User: The target is Protein fraH from Cyanophyceae, possibly a single domain of it: MEMPQGLEIIHIGKPNEQIPPDLDVSGLPDADVVSRIHADIRNEAGIFYIEDVGSSNGTYINYNALSPGNRHRLRPGDRISLGKGDLVTFIFQLS

The starting nanobody, numbered sequentially along its chain, is: QVQLVETGGGLVQAGGSLRLSCAASGNISGFNYMGWFRQAPGKQRELVAAINSGGSTNYADSVKGRFTISRDNTKGSVYLQMNSLKPEDTAVYYCAAGFPVLIILLYGYWGRGTQVTVSS

Structure prediction before any mutation:
């Protein structure tokens, strides 16, 4: 198994000095519930995984909490919510 | 902030037609993908149709040949022409805009939705 490349990690969050986000959600409504360093999407040979990397309010996949440190394999149509309350929500698709 | 506002929903008889419109406001430069999702009571929100900035389209199998998505490149507005409507098309329809990252697309900008009800 080859190590994932840094180019294949998408950092989700808000601007910060430590790990700038590739997907900056600060322009979305209710972004206050999202941590600056919230979640990563990792591409491993065309298979995408999401991991919560220490968020304050959690990451939810299809309404189920994703435990910190656990990875979820993303499939088209998966619902990703950053924080409780369904306030910041994405639907994952392949383009 | 970006806002997406849907119009055109309503009550229609089976076999009828509706045209949904989505107006985007705010800083929309960079919206490469826009689309329509729908959600019926008790069901998950599903993609209905999508269109990218280049005009390429994608449709759910359940609506192919009946629905047509289109885009006004100058305004960033998106339209969904819905023909031959069936009761199973009854849902709240949401306009959405997506963030393309490599080969993935995250739809994260959402309108408030417009109700479409198709009576038998």
């Amino acid at each position: 198994m080859e190590m994932p490349q840094g180019l294949e990690i998408i950092h989700i969050g808000k601007p910060n000095e430590q790990i700038p986000p590739d997907l900056d959600v600060s322009g979305l409504p209710d972004a206050d519930v999202v941590s600056r360093i919230h979640a990563d999407i990792r591409n491993e040979a065309g298979i995408f995984y999401i991991e919560d990397v220490g968020s304050s309010n959690g990451t939810y996949i299809n309404y189920n909490a994703l435990s910190p440190g656990n990875r979820h394999r993303l499939r088209p149509g998966d619902r990703i919510s950053l924080g409780k309350g369904d306030l910041v929500t994405f639907i994952f698709q392949l383009s | 902030q970006v806002q997406l506002v849907e119009t055109g929903g309503g009550l229609v008889q089976a076999g009828g037609s509706l045209r949904l419109s989505c107006a985007a406001s705010g800083n929309i430069s960079g919206f490469n993908y826009m689309g329509w999702f729908r959600q019926a009571p008790g069901k998950q929100r599903e993609l209905v149709a999508a269109i990218n900035s280049g005009g390429s389209t994608n449709y759910a199998d359940s609506v192919k040949g009946r629905f047509t998505i289109s885009r006004d490149n100058t305004k960033g507005s998106v339209y969904l022409q819905m023909n031959s409507l069936k009761p199973e098309d009854t849902a709240v329809y949401y306009c959405a805009a997506g963030f393309p990252v490599l080969i993935i697309l995250l739809y994260g900008y959402w309108g408030r939705g417009t109700q479409v009800t198709v009576s038998s």

All structures and binding outcomes here are computed from models of the complex, not measured.

The first mutant makes V101I and L102R in the binder's CDR3. V101 rests against target I10, while L102 only grazes target L7, E8 and S95. What happens?

Model: The pair is predicted to strengthen binding greatly and becomes the baseline. I101 adds target L23, and R102 forms salt bridges with target E8 and D22. Matching those acidic residues with a positive charge probably helps, though either mutation could contribute.

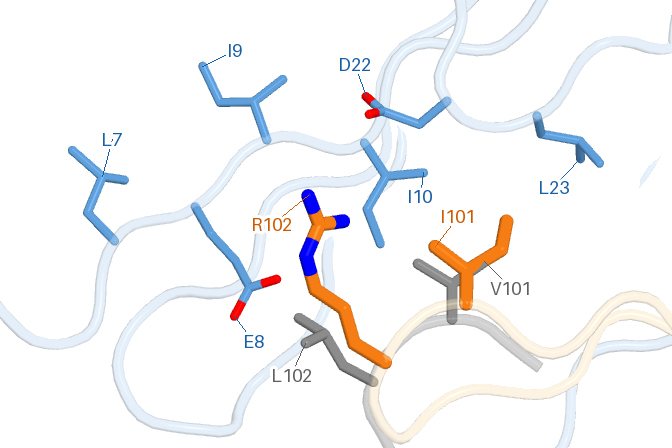
L102R and V101I near target E8, I10, D22 and L23, with old side chains gray, new ones orange and the target blue. These views use one predicted model apiece and draw its polar contacts as dashes; some don't hold up in repeat predictions, and the text doesn't count them.

User: What about I103V, L106Y and Y109R? I103 touches target F48 and hydrogen-bonds to S95, L106 meets target F90 and F92, and Y109 meets target L28.

Model: They are computed to be highly unfavorable. No reliable pose emerges, so the cause is uncertain, but tyrosine may crowd the aromatic patch, and arginine is a poor partner for leucine.

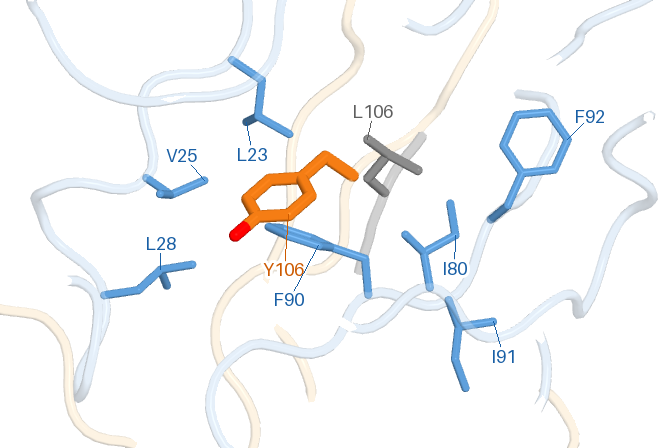
L106Y overlaid on the earlier pose, near target F90 and F92.

User: And F99L with L105F? F99 contacts target L23, L28 and F90; L105 lies against target Q93 and shares a backbone hydrogen bond with it.

Model: This mutant is predicted to destabilize the complex severely, leaving no dependable binding geometry. Either the lost ring at 99 or the added bulk at 105 could be responsible.

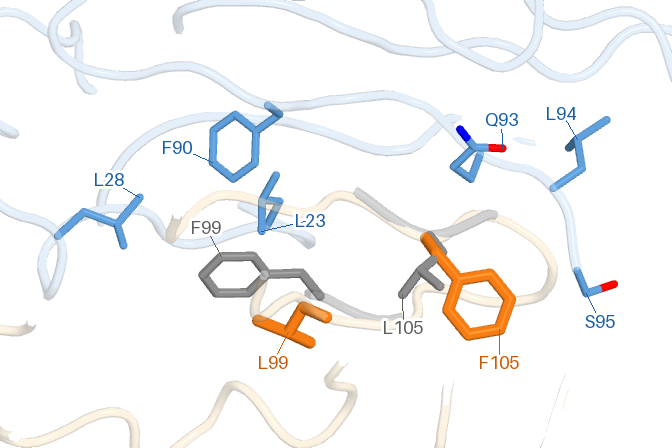
L105F and F99L near target L23, F90 and Q93.

User: Suppose L105F comes with I104M and Y107F? I104 nestles among target I10, I41, F48 and F92. Y107 touches target Q93 and bonds to the I91 backbone.

Model: Binding is predicted to weaken sharply, again without a settled pose. L105F recurs, which makes it a suspect, but it is not isolated.

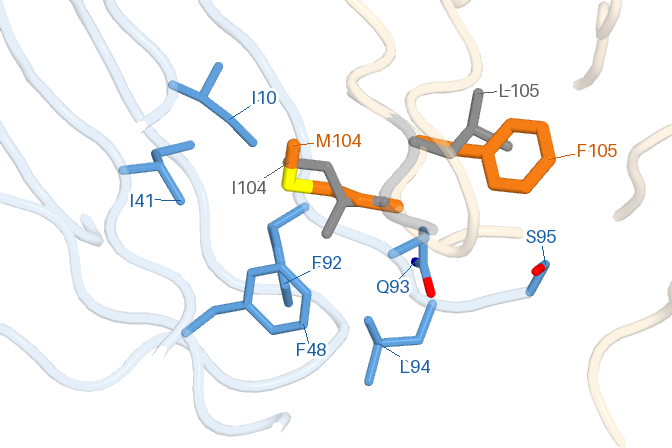
I104M and L105F near target I10, F48, F92 and Q93.

User: What does I104V do alone, in that same hydrophobic cluster?

Model: It is predicted to improve binding and is carried forward. V104 keeps target I10, F48 and F92 but loses I41, while binder I101 gains target D22. The smaller branched side chain may let the loop seat more comfortably.

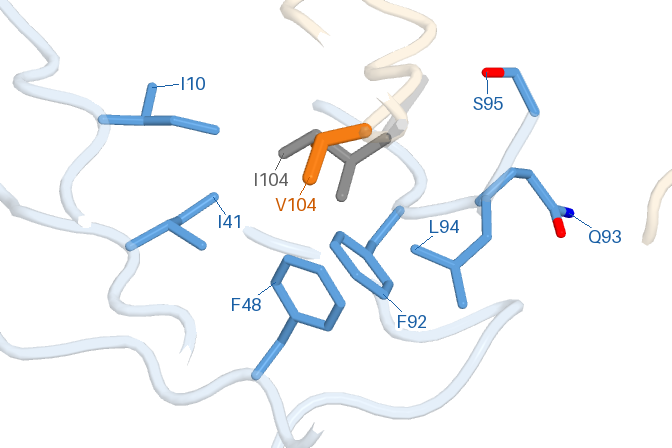
I104V among target I10, I41, F48 and F92.

User: How about F99W, where the phenyl ring meets target L23, L28 and F90?

Model: That is computed to be unfavorable. Tryptophan touches the same residues, so the contacts do not explain the loss; the larger ring may simply fit less well.

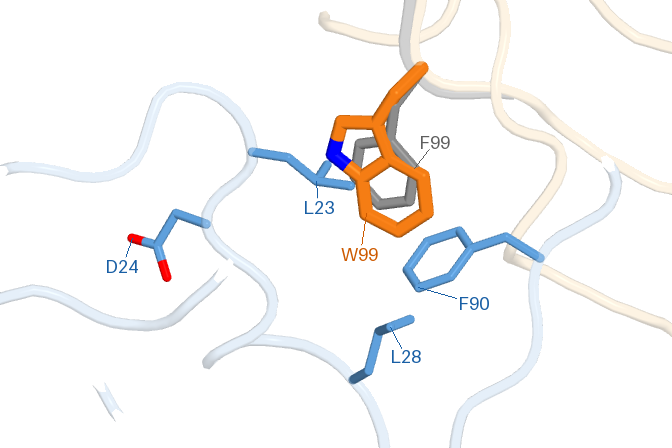
F99W beside target L23, L28 and F90.

User: Next are L105I, Y107F and Y109F. L105 contacts target Q93 and S95, Y107 target I91 and Q93, and Y109 target L28.

Model: Together they are predicted to stabilize the complex, giving a new baseline. The backbone hydrogen bonds persist, and both rings keep their partners, suggesting their hydroxyls are dispensable. Binder F31 gains target L23 and F90, while binder F99 loses target L28 and F90. The benefit may come from this repacking, but cannot be assigned to one mutation.

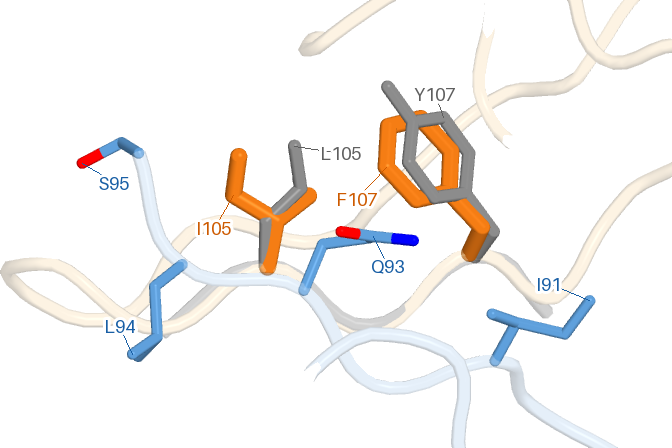
L105I and Y107F along target I91, Q93 and S95.

User: What about I103T? I103 leans on target F48 and L94, and its backbone hydrogen-bonds to target S95.

Model: It is predicted to impair binding badly. T103 retains the hydrogen bonds but loses both hydrophobic contacts, and binder F31 slips off target L23 and F90. A small polar side chain probably covers this greasy surface poorly.

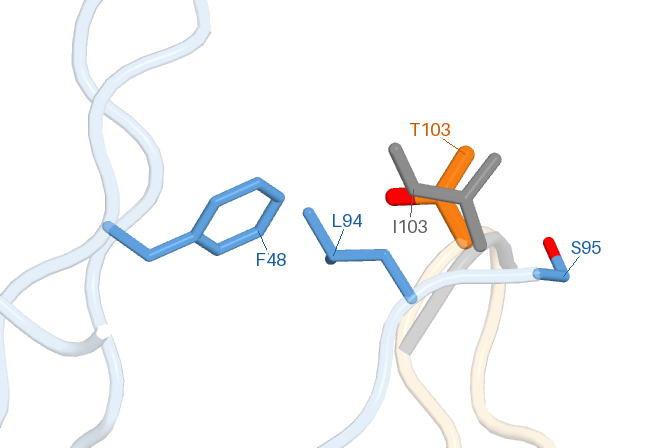
I103T near target F48, L94 and S95.

User: And I103T with F31I and N58K? F31, in CDR1, touches target L23, L28 and F90; N58, in CDR2, just brushes target L94.

Model: The combination is predicted to weaken binding. K58 hydrogen-bonds to the target's L94 backbone, but I31 has no lasting contact and T103 again misses target F48 and L94. The lost packing likely outweighs the new bond.

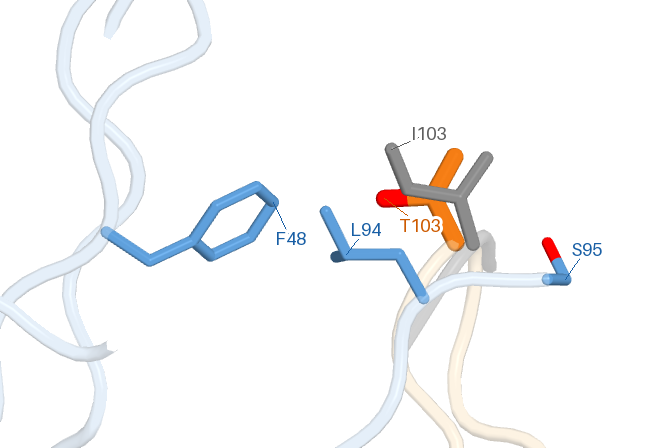
I103T beside target F48, L94 and S95.

User: What of Y33Q, I105Q and L106N? Y33 and I105 both touch target S95, and L106 sits against target L23, I41, F90 and F92.

Model: These are computed to be strongly unfavorable, and no trustworthy pose is found. Burying a polar amide in the hydrophobic site around 106 is a plausible cause, though the other mutations may share the blame.

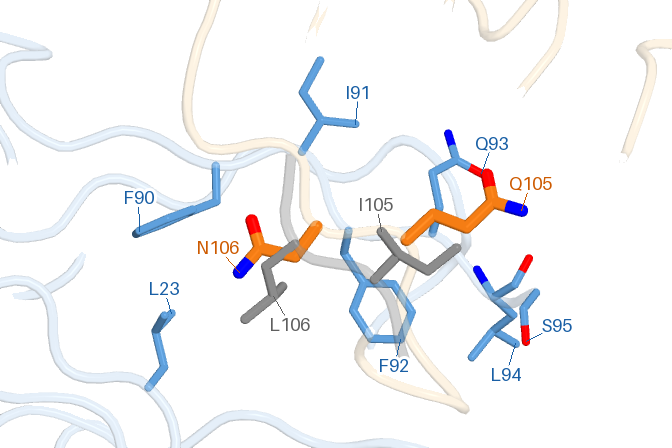
L106N and I105Q placed on the earlier pose, near target F90, F92 and Q93.

User: How do N58E and I105R fare? N58 is at the fringe of target L94, while I105 touches target S95 and pairs with the Q93 backbone.

Model: They are predicted to destabilize the complex markedly. E58 finds no steady partner. R105 keeps the backbone pairing and adds a hydrogen bond to target L94, but binder F31 and Y33 lose contacts, and binder R45 lies near target R79, a like charge. These shifts may cost more than the bond provides.

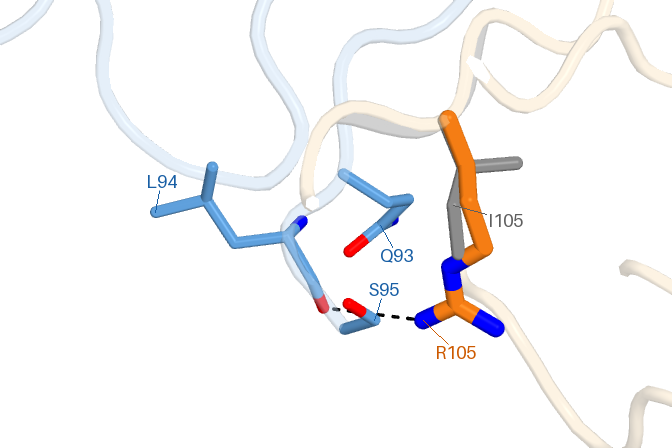
I105R near target Q93, L94 and S95.

User: Consider F31I, I103T and F107Y. F31 and I103 have the hydrophobic contacts already described, and F107 lies along target I91 and Q93.

Model: This mutant is predicted to impair binding. Y107 keeps the same contacts, whereas I31 and T103 shed their packing, which is the likelier cause.

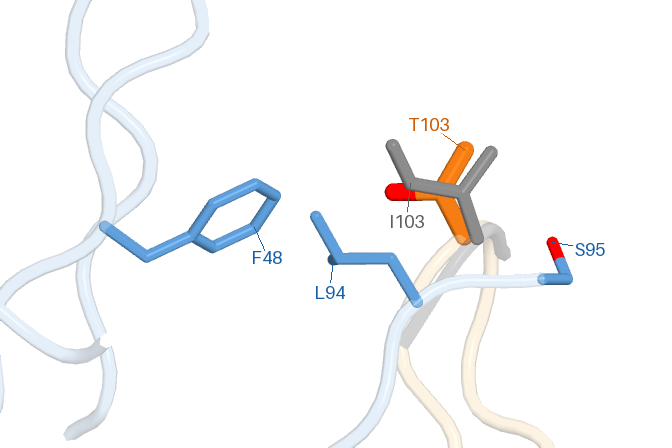
I103T with target F48, L94 and S95.

User: What about F31I and N58K with P100G? F31 touches target L23, L28 and F90, N58 skims target L94, and P100 has no stable target contact.

Model: The set is predicted to strengthen binding and becomes the baseline. K58 bonds to the target's L94 backbone and lies against L94 and S95. Neither I31 nor G100 holds a contact, but binder F99 regains target F90 and binder V104 reaches target I41. Glycine may let the loop settle; the earlier mutant with F31I and N58K also lacked I103, so the credit is unresolved.

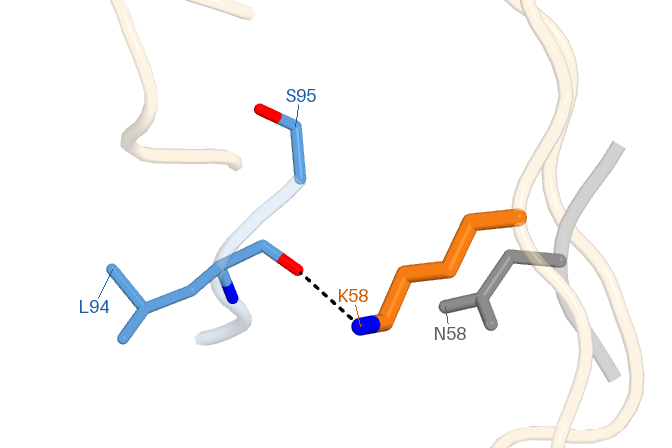
N58K beside target L94 and S95.

User: And V104I, L106E and F107Y? V104 contacts target I10, I41, F48 and F92, L106 target I41, F90 and F92, and F107 target I91 and Q93.

Model: Binding is predicted to weaken drastically, with no credible pose. Earlier baselines accommodate I104 and Y107, so a charge buried at 106 is the leading suspect.

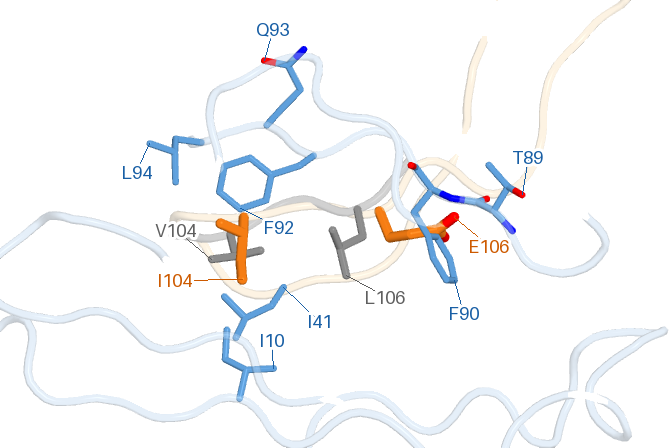
V104I and L106E superimposed on the earlier pose, near target I41, F90 and F92.

User: What happens with I28L, K58Q and I103T? Binder I28 touches target L28, K58 engages target L94 and S95, and I103 covers target F48 and L94.

Model: Binding is predicted to stay about the same, so the baseline stands. Binder L28 loses its contact, Q58 keeps the hydrogen bond to target L94, and T103 again loses its packing. The contacts do not explain this tolerance, but the cost of I103T seems to depend on context.

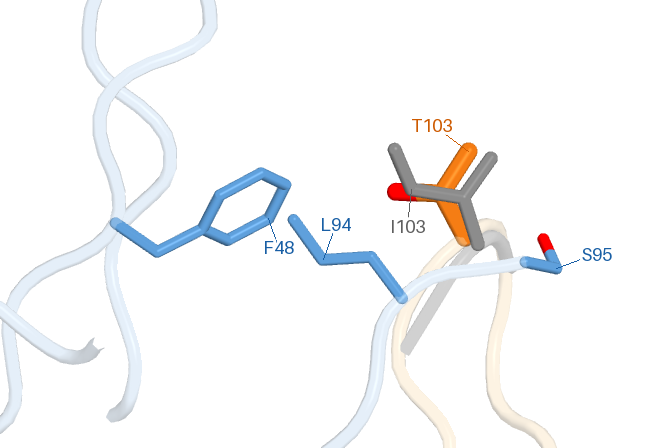
I103T next to target F48, L94 and S95.

User: How about Y33F, I101L and F107V? Y33 hardly reaches target S95, I101 meets target I10, D22 and L23, and F107 rests on target Q93.

Model: They are computed to be very unfavorable. F33 has no steady contact, L101 loses target L23, and V107 keeps its backbone bond but leaves target Q93. Binder F37 also loses target I91, and binder K58 its hydrogen bond, suggesting a generally looser fit.

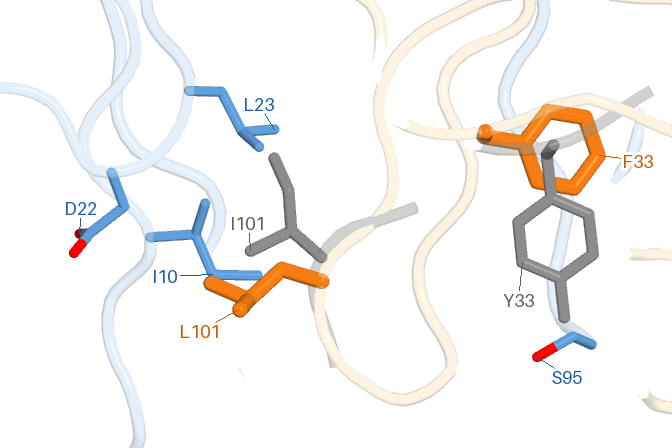
I101L and Y33F near target I10, D22, L23 and S95.

User: Which design is best overall?

Model: The current baseline, which carries F31I, N58K, P100G, V101I, L102R, I104V, L105I, Y107F and Y109F. It is predicted to bind far more strongly than the start, with a confidently modeled interface.

Its sequence is: QVQLVETGGGLVQAGGSLRLSCAASGNISGINYMGWFRQAPGKQRELVAAINSGGSTKYADSVKGRFTISRDNTKGSVYLQMNSLKPEDTAVYYCAAGFGIRIVILFGFWGRGTQVTVSS

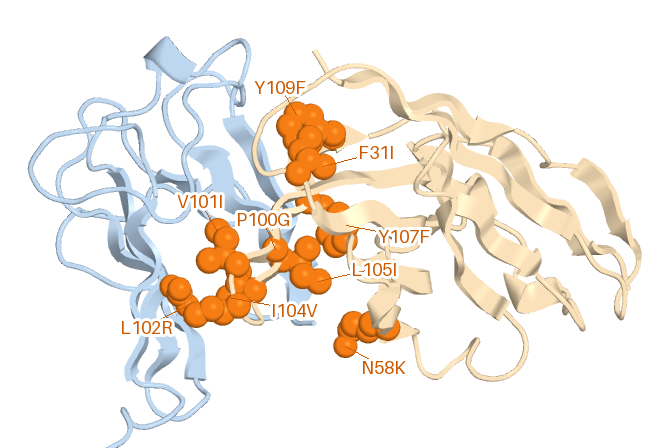
The final complex, with the target pale blue, the binder pale orange and mutated side chains as orange spheres.

User: What does this target want from a binder?

Model: The predictions favor a CDR3 whose backbone, at 103, 105 and 107, pairs with target S95, Q93 and I91, much like an added beta strand. Its side chains should be mostly hydrophobic and modest in size. Valine at 104 and leucine at 106 cover the patch formed by target I10, I41, F48, F90 and F92, and isoleucine at 103 is the safer choice against target F48 and L94. Isoleucine also suits 101 and 105, and phenylalanine suits 99, 107 and 109.

At the edges, the favored designs place arginine at 102 near target E8 and D22, and lysine or possibly glutamine at 58 to reach the target's L94 backbone. Framework F37 and W110 cover target I91.

The predictions argue against tryptophan at 99 and, depending on context, threonine at 103. On evidence from combined mutations only, they also discourage polar or charged residues at 106, bulky or polar ones at 105, and losing the ring at 99 or 107.